Biochemist: The target is V-type proton ATPase subunit G from Basidiomycota: MAAQQSQSIQTLLEAEKEAAKVVQQARQYRVQRLKDARSEAAKEIEEYKKSKEQEFKAFEQSHAGNTQTVQAQIDKETEGKQKEIREAYDSHKDQVVKKLLDRVVLVKPELHRNLKKVE

The starting design is a 69-residue minibinder: SAEARMMLRRVARVAAALREARSDVMEGDALDPLGGEARARKESIMSSIGSIARKITKARDEVMRAEHQ

Where does it sit?

Structural biologist: Its two helices lie along a helical stretch of the target, roughly Gln5 to Glu40. There the target offers nonpolar side chains such as Leu12, Ala19, Val22 and Ala26, bordered by charged ones, then Tyr29 and Arg33. Every structure and binding effect here is computed, not measured.

Biochemist: With the start as the current lead, what does A17G/I45T do?

Structural biologist: It is expected to hurt. Binder Ile45 rests against target Gln25, Ala26 and Tyr29, whereas the smaller threonine keeps only Ala26. Binder residue 17 grazes target Val23 either way. Lost packing is plausible, but glycine could also destabilize the helix.

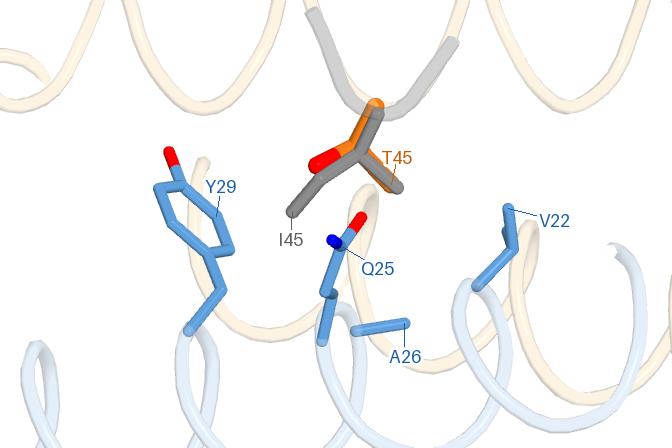
I45T beside target Gln25, Ala26 and Tyr29, with the old side chain gray, the new one orange and target residues blue. Only one of the repeated predictions is pictured each time, with dashes for its possible hydrogen bonds; some don't hold up in repeat predictions, and the text doesn't count them.

Biochemist: And A21D?

Structural biologist: The predicted effect is strongly negative. Binder Ala21 nestles against target Val22 and Val23, and with aspartate the binder cannot be placed reliably. Pressing a carboxylate onto two valines probably strips its water without supplying a polar partner.

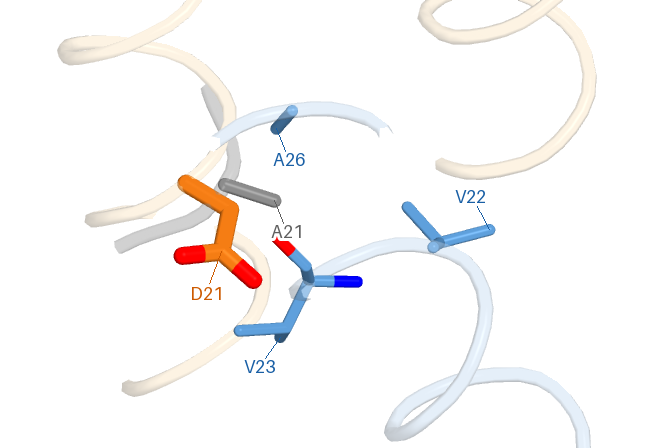
A21D overlaid on the lead's pose, near target Val22, Val23 and Ala26.

Biochemist: What about E20V?

Structural biologist: It scores level with the current lead, which stays. Binder Glu20 forms a salt bridge with target Arg27, while valine finds no lasting partner, so that bridge seems dispensable.

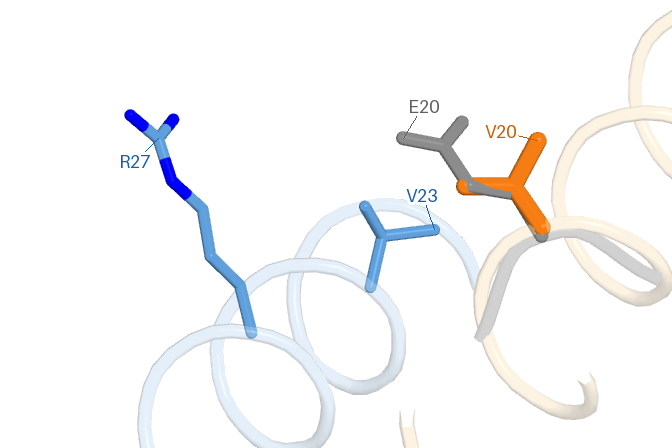
E20V near target Val23 and Arg27.

Biochemist: How does I56V fare?

Structural biologist: The predicted effect is neutral. Binder Ile56 only brushes target Leu12 and Ala15, and valine still brushes Ala15, so there is apparently little to lose.

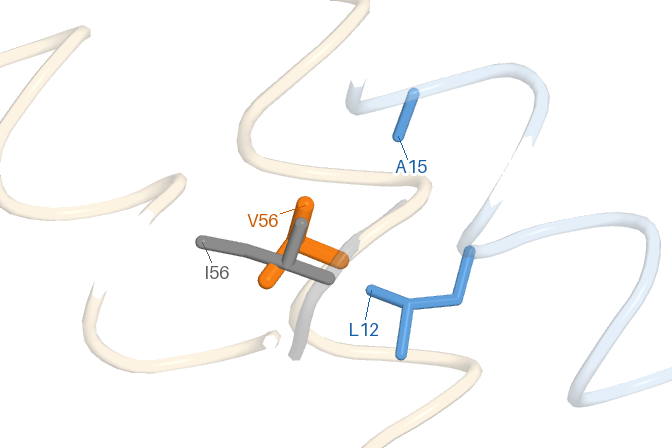
I56V near target Leu12 and Ala15.

Biochemist: And the mutation E27D?

Structural biologist: No real change is expected. Although shorter, binder Asp27 preserves glutamate's packing and salt bridge with target Arg30.

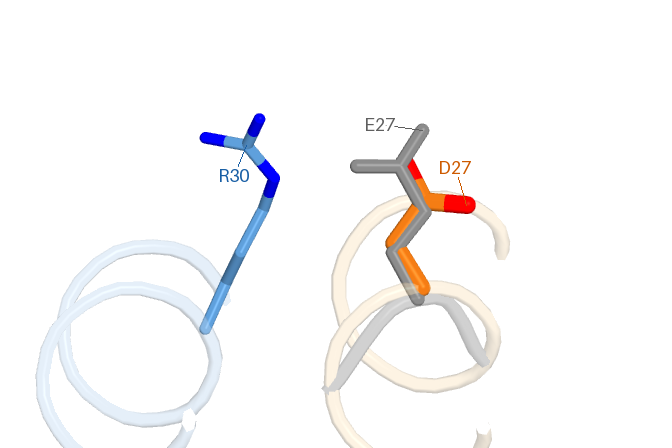
E27D beside target Arg30.

Biochemist: What happens with I52Y?

Structural biologist: It underperforms in silico. Binder Ile52 spans target Ala15, Glu18, Ala19 and Val22, and tyrosine retains only Ala15 and Glu18. Binder Leu18 picks up target Ala19, but binder Lys55 loses its salt bridge to target Glu18, and binder Met7 leaves target Ser8. The ring may be too bulky for such closely fitted helices.

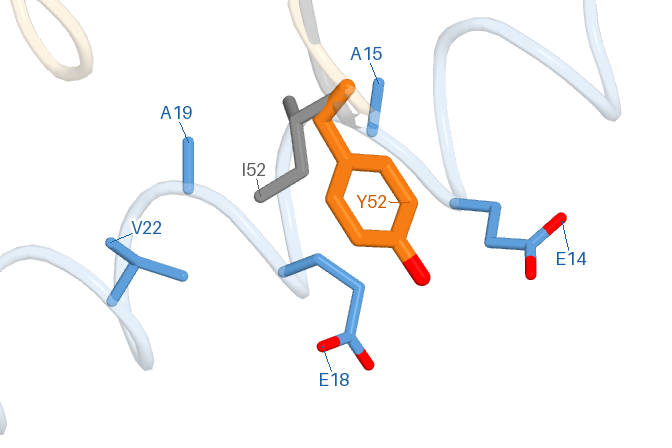
I52Y among target Ala15, Glu18, Ala19 and Val22.

Biochemist: The next round is E3L/L31A.

Structural biologist: That is a better predicted binder and becomes the current lead. Binder residue 3 trades a hydrogen bond to target Gln5 for light contact with Gln5 and Ile9. Binder residue 31 keeps target Leu34 but releases Arg33. Elsewhere, binder Asp24 settles against target Arg27, and binder Asp32 approaches the like-charged target Asp36. These contacts don't clearly explain the gain, and neither mutation can be credited alone.

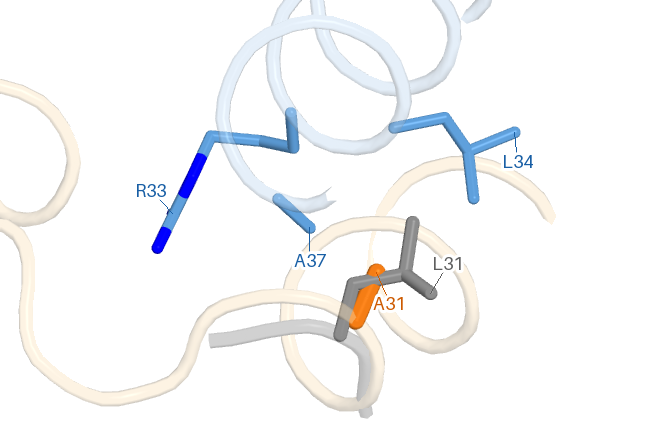
L31A near target Arg33, Leu34 and Ala37.

Biochemist: On that background, what does I45S do?

Structural biologist: It scores far below the current lead, with no trustworthy placement. Small, polar serine presumably cannot replace isoleucine against target Gln25, Ala26 and Tyr29, which agrees with the earlier threonine variant.

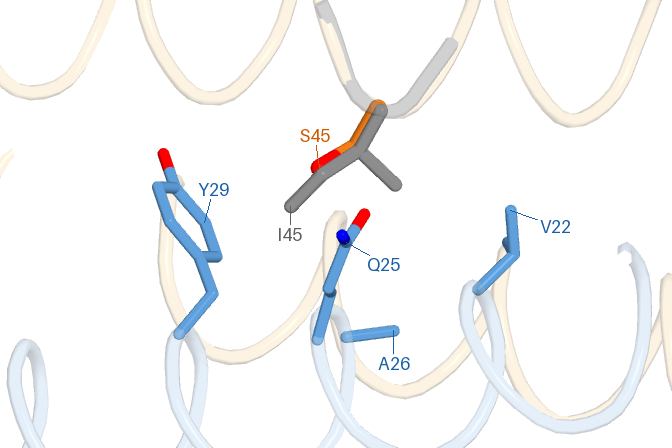
I45S overlaid on the lead's pose, near target Gln25, Ala26 and Tyr29.

Biochemist: And R10E/L18R?

Structural biologist: The pair is expected to hurt badly, and its binding mode is uncertain. Binder Arg10 normally lies on target Leu12 and pairs with target Glu16, which glutamate would probably repel. Binder Leu18 only skims target Ala19, but arginine there could share the blame.

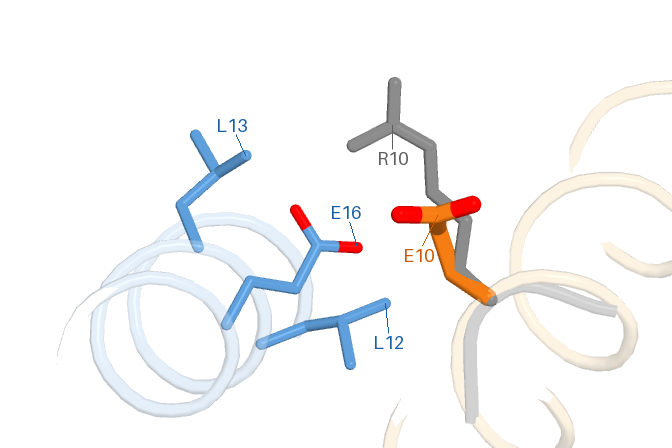
R10E overlaid on the lead's pose, near target Leu12, Leu13 and Glu16.

Biochemist: What about L18F/K58L?

Structural biologist: It is a much poorer predicted binder, again without a dependable pose. In the current lead, Leu18 hardly reaches target Ala19, and binder Lys58 has no consistent partner. The ring might crowd the interface, but the contacts leave the cause open.

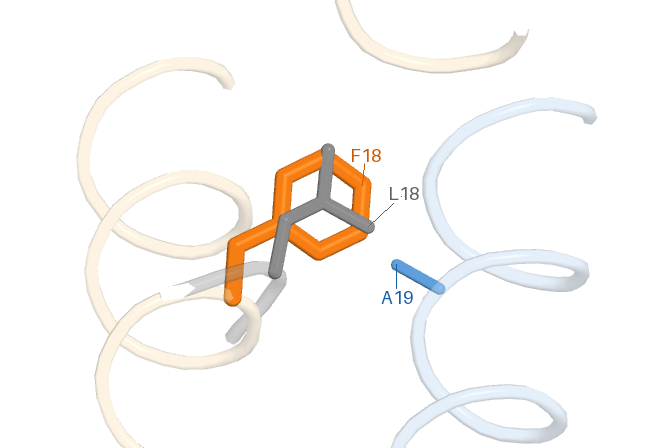
L18F near target Ala19.

Biochemist: How does D32L compare?

Structural biologist: It outperforms the current lead in silico and replaces it. Binder Asp32 has a salt bridge to target Arg33 but sits near target Asp36. Leucine gives up the bridge, keeps the backbone hydrogen bond to Arg33, and lies against target Asp36 and Ala37. Binder Gly28 and Ala31 also engage target Arg33, though binder Arg10 leaves target Leu12. Exchanging repulsion for packing likely outweighs the losses.

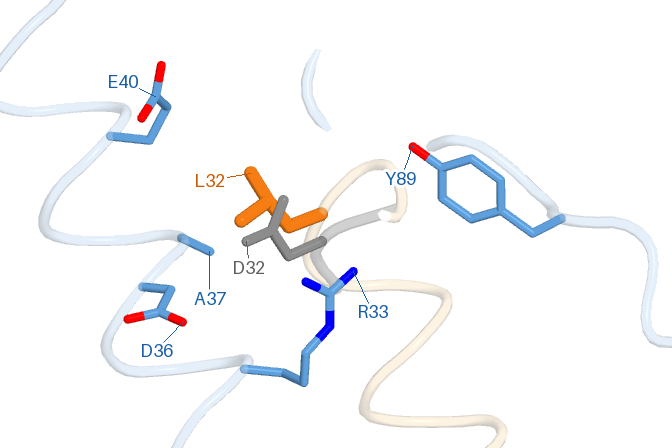
D32L with the binders overlaid, near target Arg33, Asp36 and Ala37.

Biochemist: And R60W?

Structural biologist: The predicted effect is negative. Neither side chain holds on to the target, so the cause may be indirect. Binder Ile52 and Lys55 lose packing against target Ala15 and Thr11, respectively, even as binder Arg10 gains it against target Leu12 and Glu16.

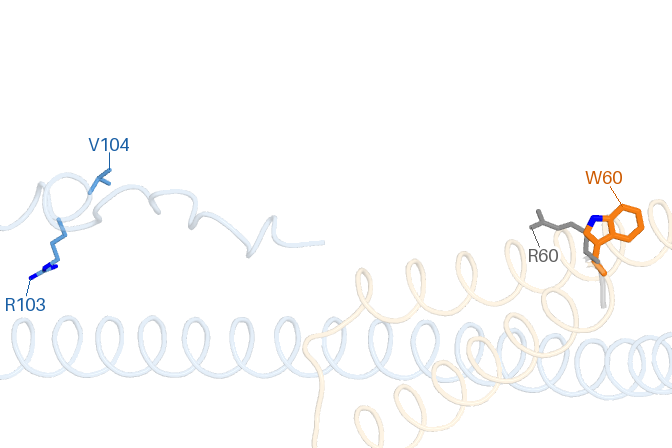
R60W with target Arg103 and Val104.

Biochemist: What comes of K42S/A59V?

Structural biologist: It is expected to help and becomes the current lead. Binder Ala59 merely grazes target Ser8, whereas valine fits against target Thr11 and Leu12. Binder residue 42 touches target Tyr29 before and after. The pose moves, with binder Arg10 replacing binder Val11 on target Leu12. Valine's added nonpolar surface is a reasonable explanation, but no round isolates it.

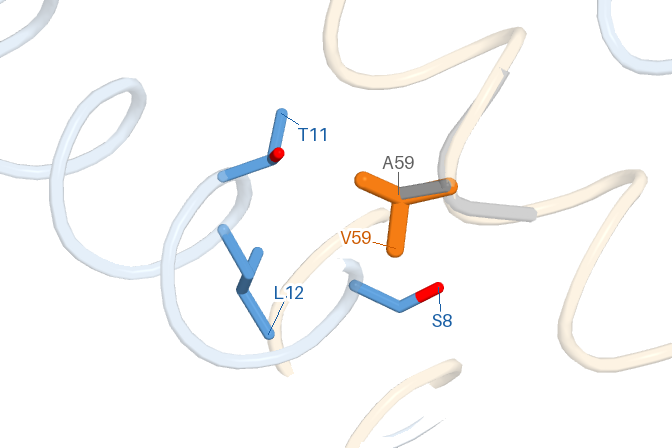
A59V with the binders overlaid, near target Ser8, Thr11 and Leu12.

Biochemist: And L32M/R60Y?

Structural biologist: It ties in silico, so the current lead stands. In a shifted pose, binder Met32 keeps the backbone hydrogen bond and the packing against target Asp36 and Ala37, while resting on target Arg33 instead of Glu40. Binder Tyr60 newly reaches target Val107, without net benefit for the pair.

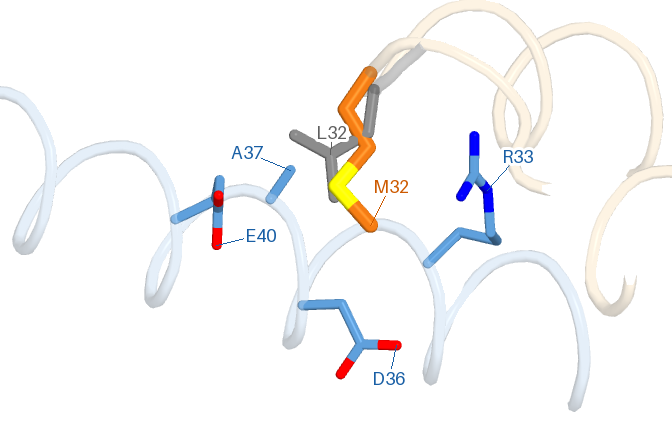
L32M with the binders overlaid, near target Arg33, Asp36, Ala37 and Glu40.

Biochemist: What does L18K/A53Q do?

Structural biologist: It scores about the same. Binder Lys18 drops leucine's faint contact with target Ala19 and Val22, and binder residue 53 stays unengaged. As the pose adjusts, gains such as a hydrogen bond from binder Ser51 to target Glu18 may offset packing lost by binder Val25, Ile49 and Ile52. Positive charge at binder position 18 thus seems tolerable here.

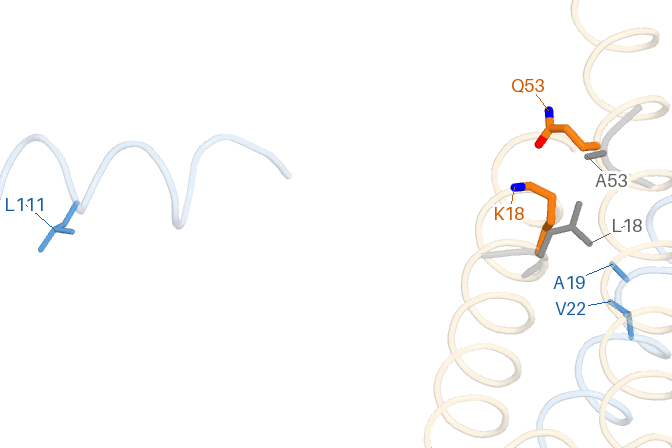
L18K/A53Q with target Ala19, Val22 and Leu111.

Biochemist: And L18V/A53I, at the same positions?

Structural biologist: The prediction is essentially unchanged. Binder Val18 just reaches target Ala19, and binder Ile53, like alanine, finds no stable contact. The binder shifts and its Ile52 leaves target Ala15.

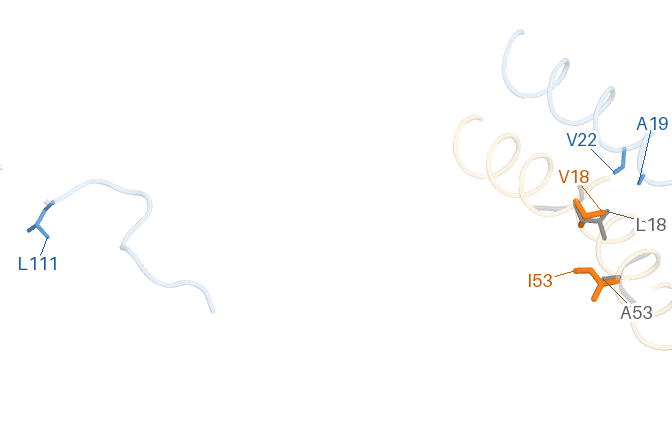
L18V/A53I with target Ala19, Val22 and Leu111.

Biochemist: How about A17E/R41M?

Structural biologist: It is expected neither to help nor to hurt. In an altered pose, binder Glu17 leans on target Val23, which alanine only brushes. Binder Met41 covers target Tyr29 as arginine does, suggesting that this contact needs no charge.

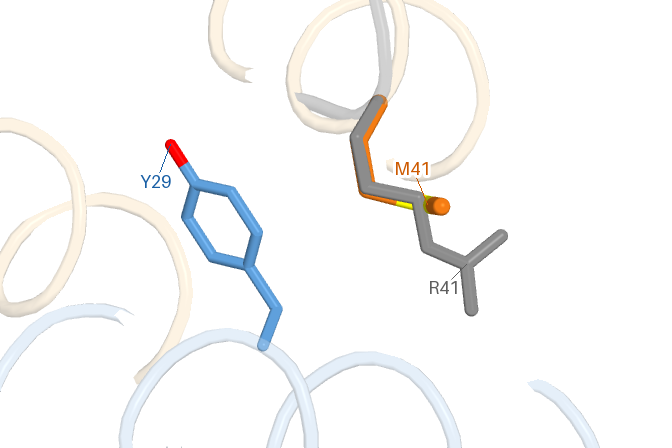
R41M with the binders overlaid, beside target Tyr29.

Biochemist: And R19V/A31Q?

Structural biologist: It is a comparable predicted binder and is not kept. Binder Gln31 touches target Arg33 and Leu34, as alanine does. Binder residue 19 swaps a glancing contact with target Val104 for one with Val107, and binder Pro33 loses its backbone hydrogen bond to target Arg33.

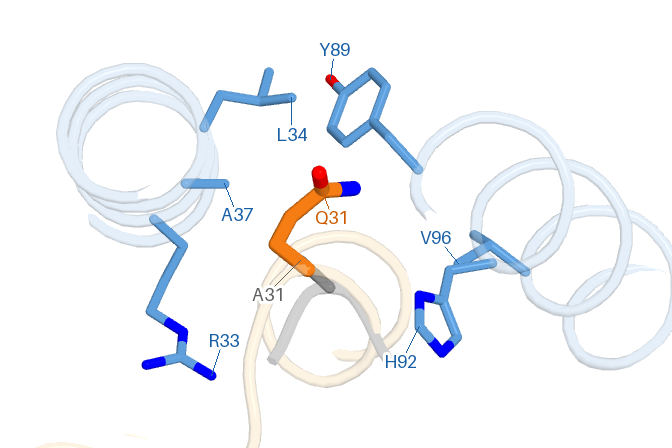
A31Q near target Arg33, Leu34 and Ala37.

Biochemist: Which design ranks highest overall?

Structural biologist: The one carrying E3L/L31A/D32L/K42S/A59V, which scores far above the start and has a confidently predicted interface: SALARMMLRRVARVAAALREARSDVMEGDAALPLGGEARARSESIMSSIGSIARKITKVRDEVMRAEHQ

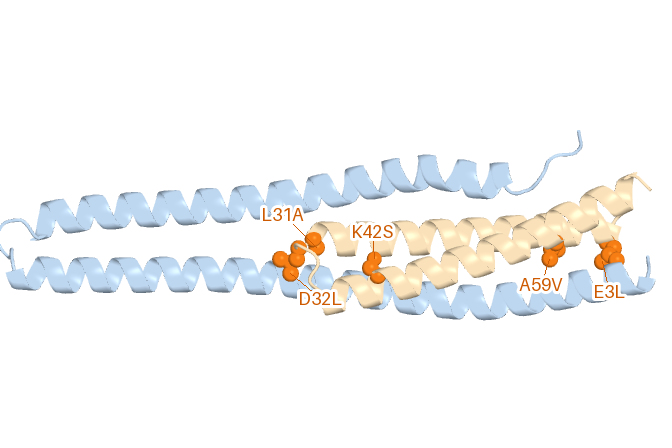
The whole complex, with the target pale blue, the binder pale orange and side chains that differ from the start as orange spheres.

Biochemist: So what does this target want from a binder?

Structural biologist: The predictions favor a closely fitted nonpolar face. On the binder, that means small Ala21 against target Val22 and Val23, Ile45 against target Ala26 and Tyr29, Ile52 over target Ala15 and Ala19, and probably Val59 against target Thr11 and Leu12. Binder loop position 32 prefers leucine to aspartate beside target Asp36, and methionine appears acceptable. Along the edges, the best model pairs binder Arg10 with target Glu16, binder Lys55 with target Glu14 and Glu18, and an acid at binder position 27 with target Arg30.

In the binder, the predictions argue against aspartate at 21, small polar residues at 45, tyrosine at 52 and tryptophan at 60. They also disfavor R10E/L18R and L18F/K58L, though the responsible mutation in each pair remains unresolved.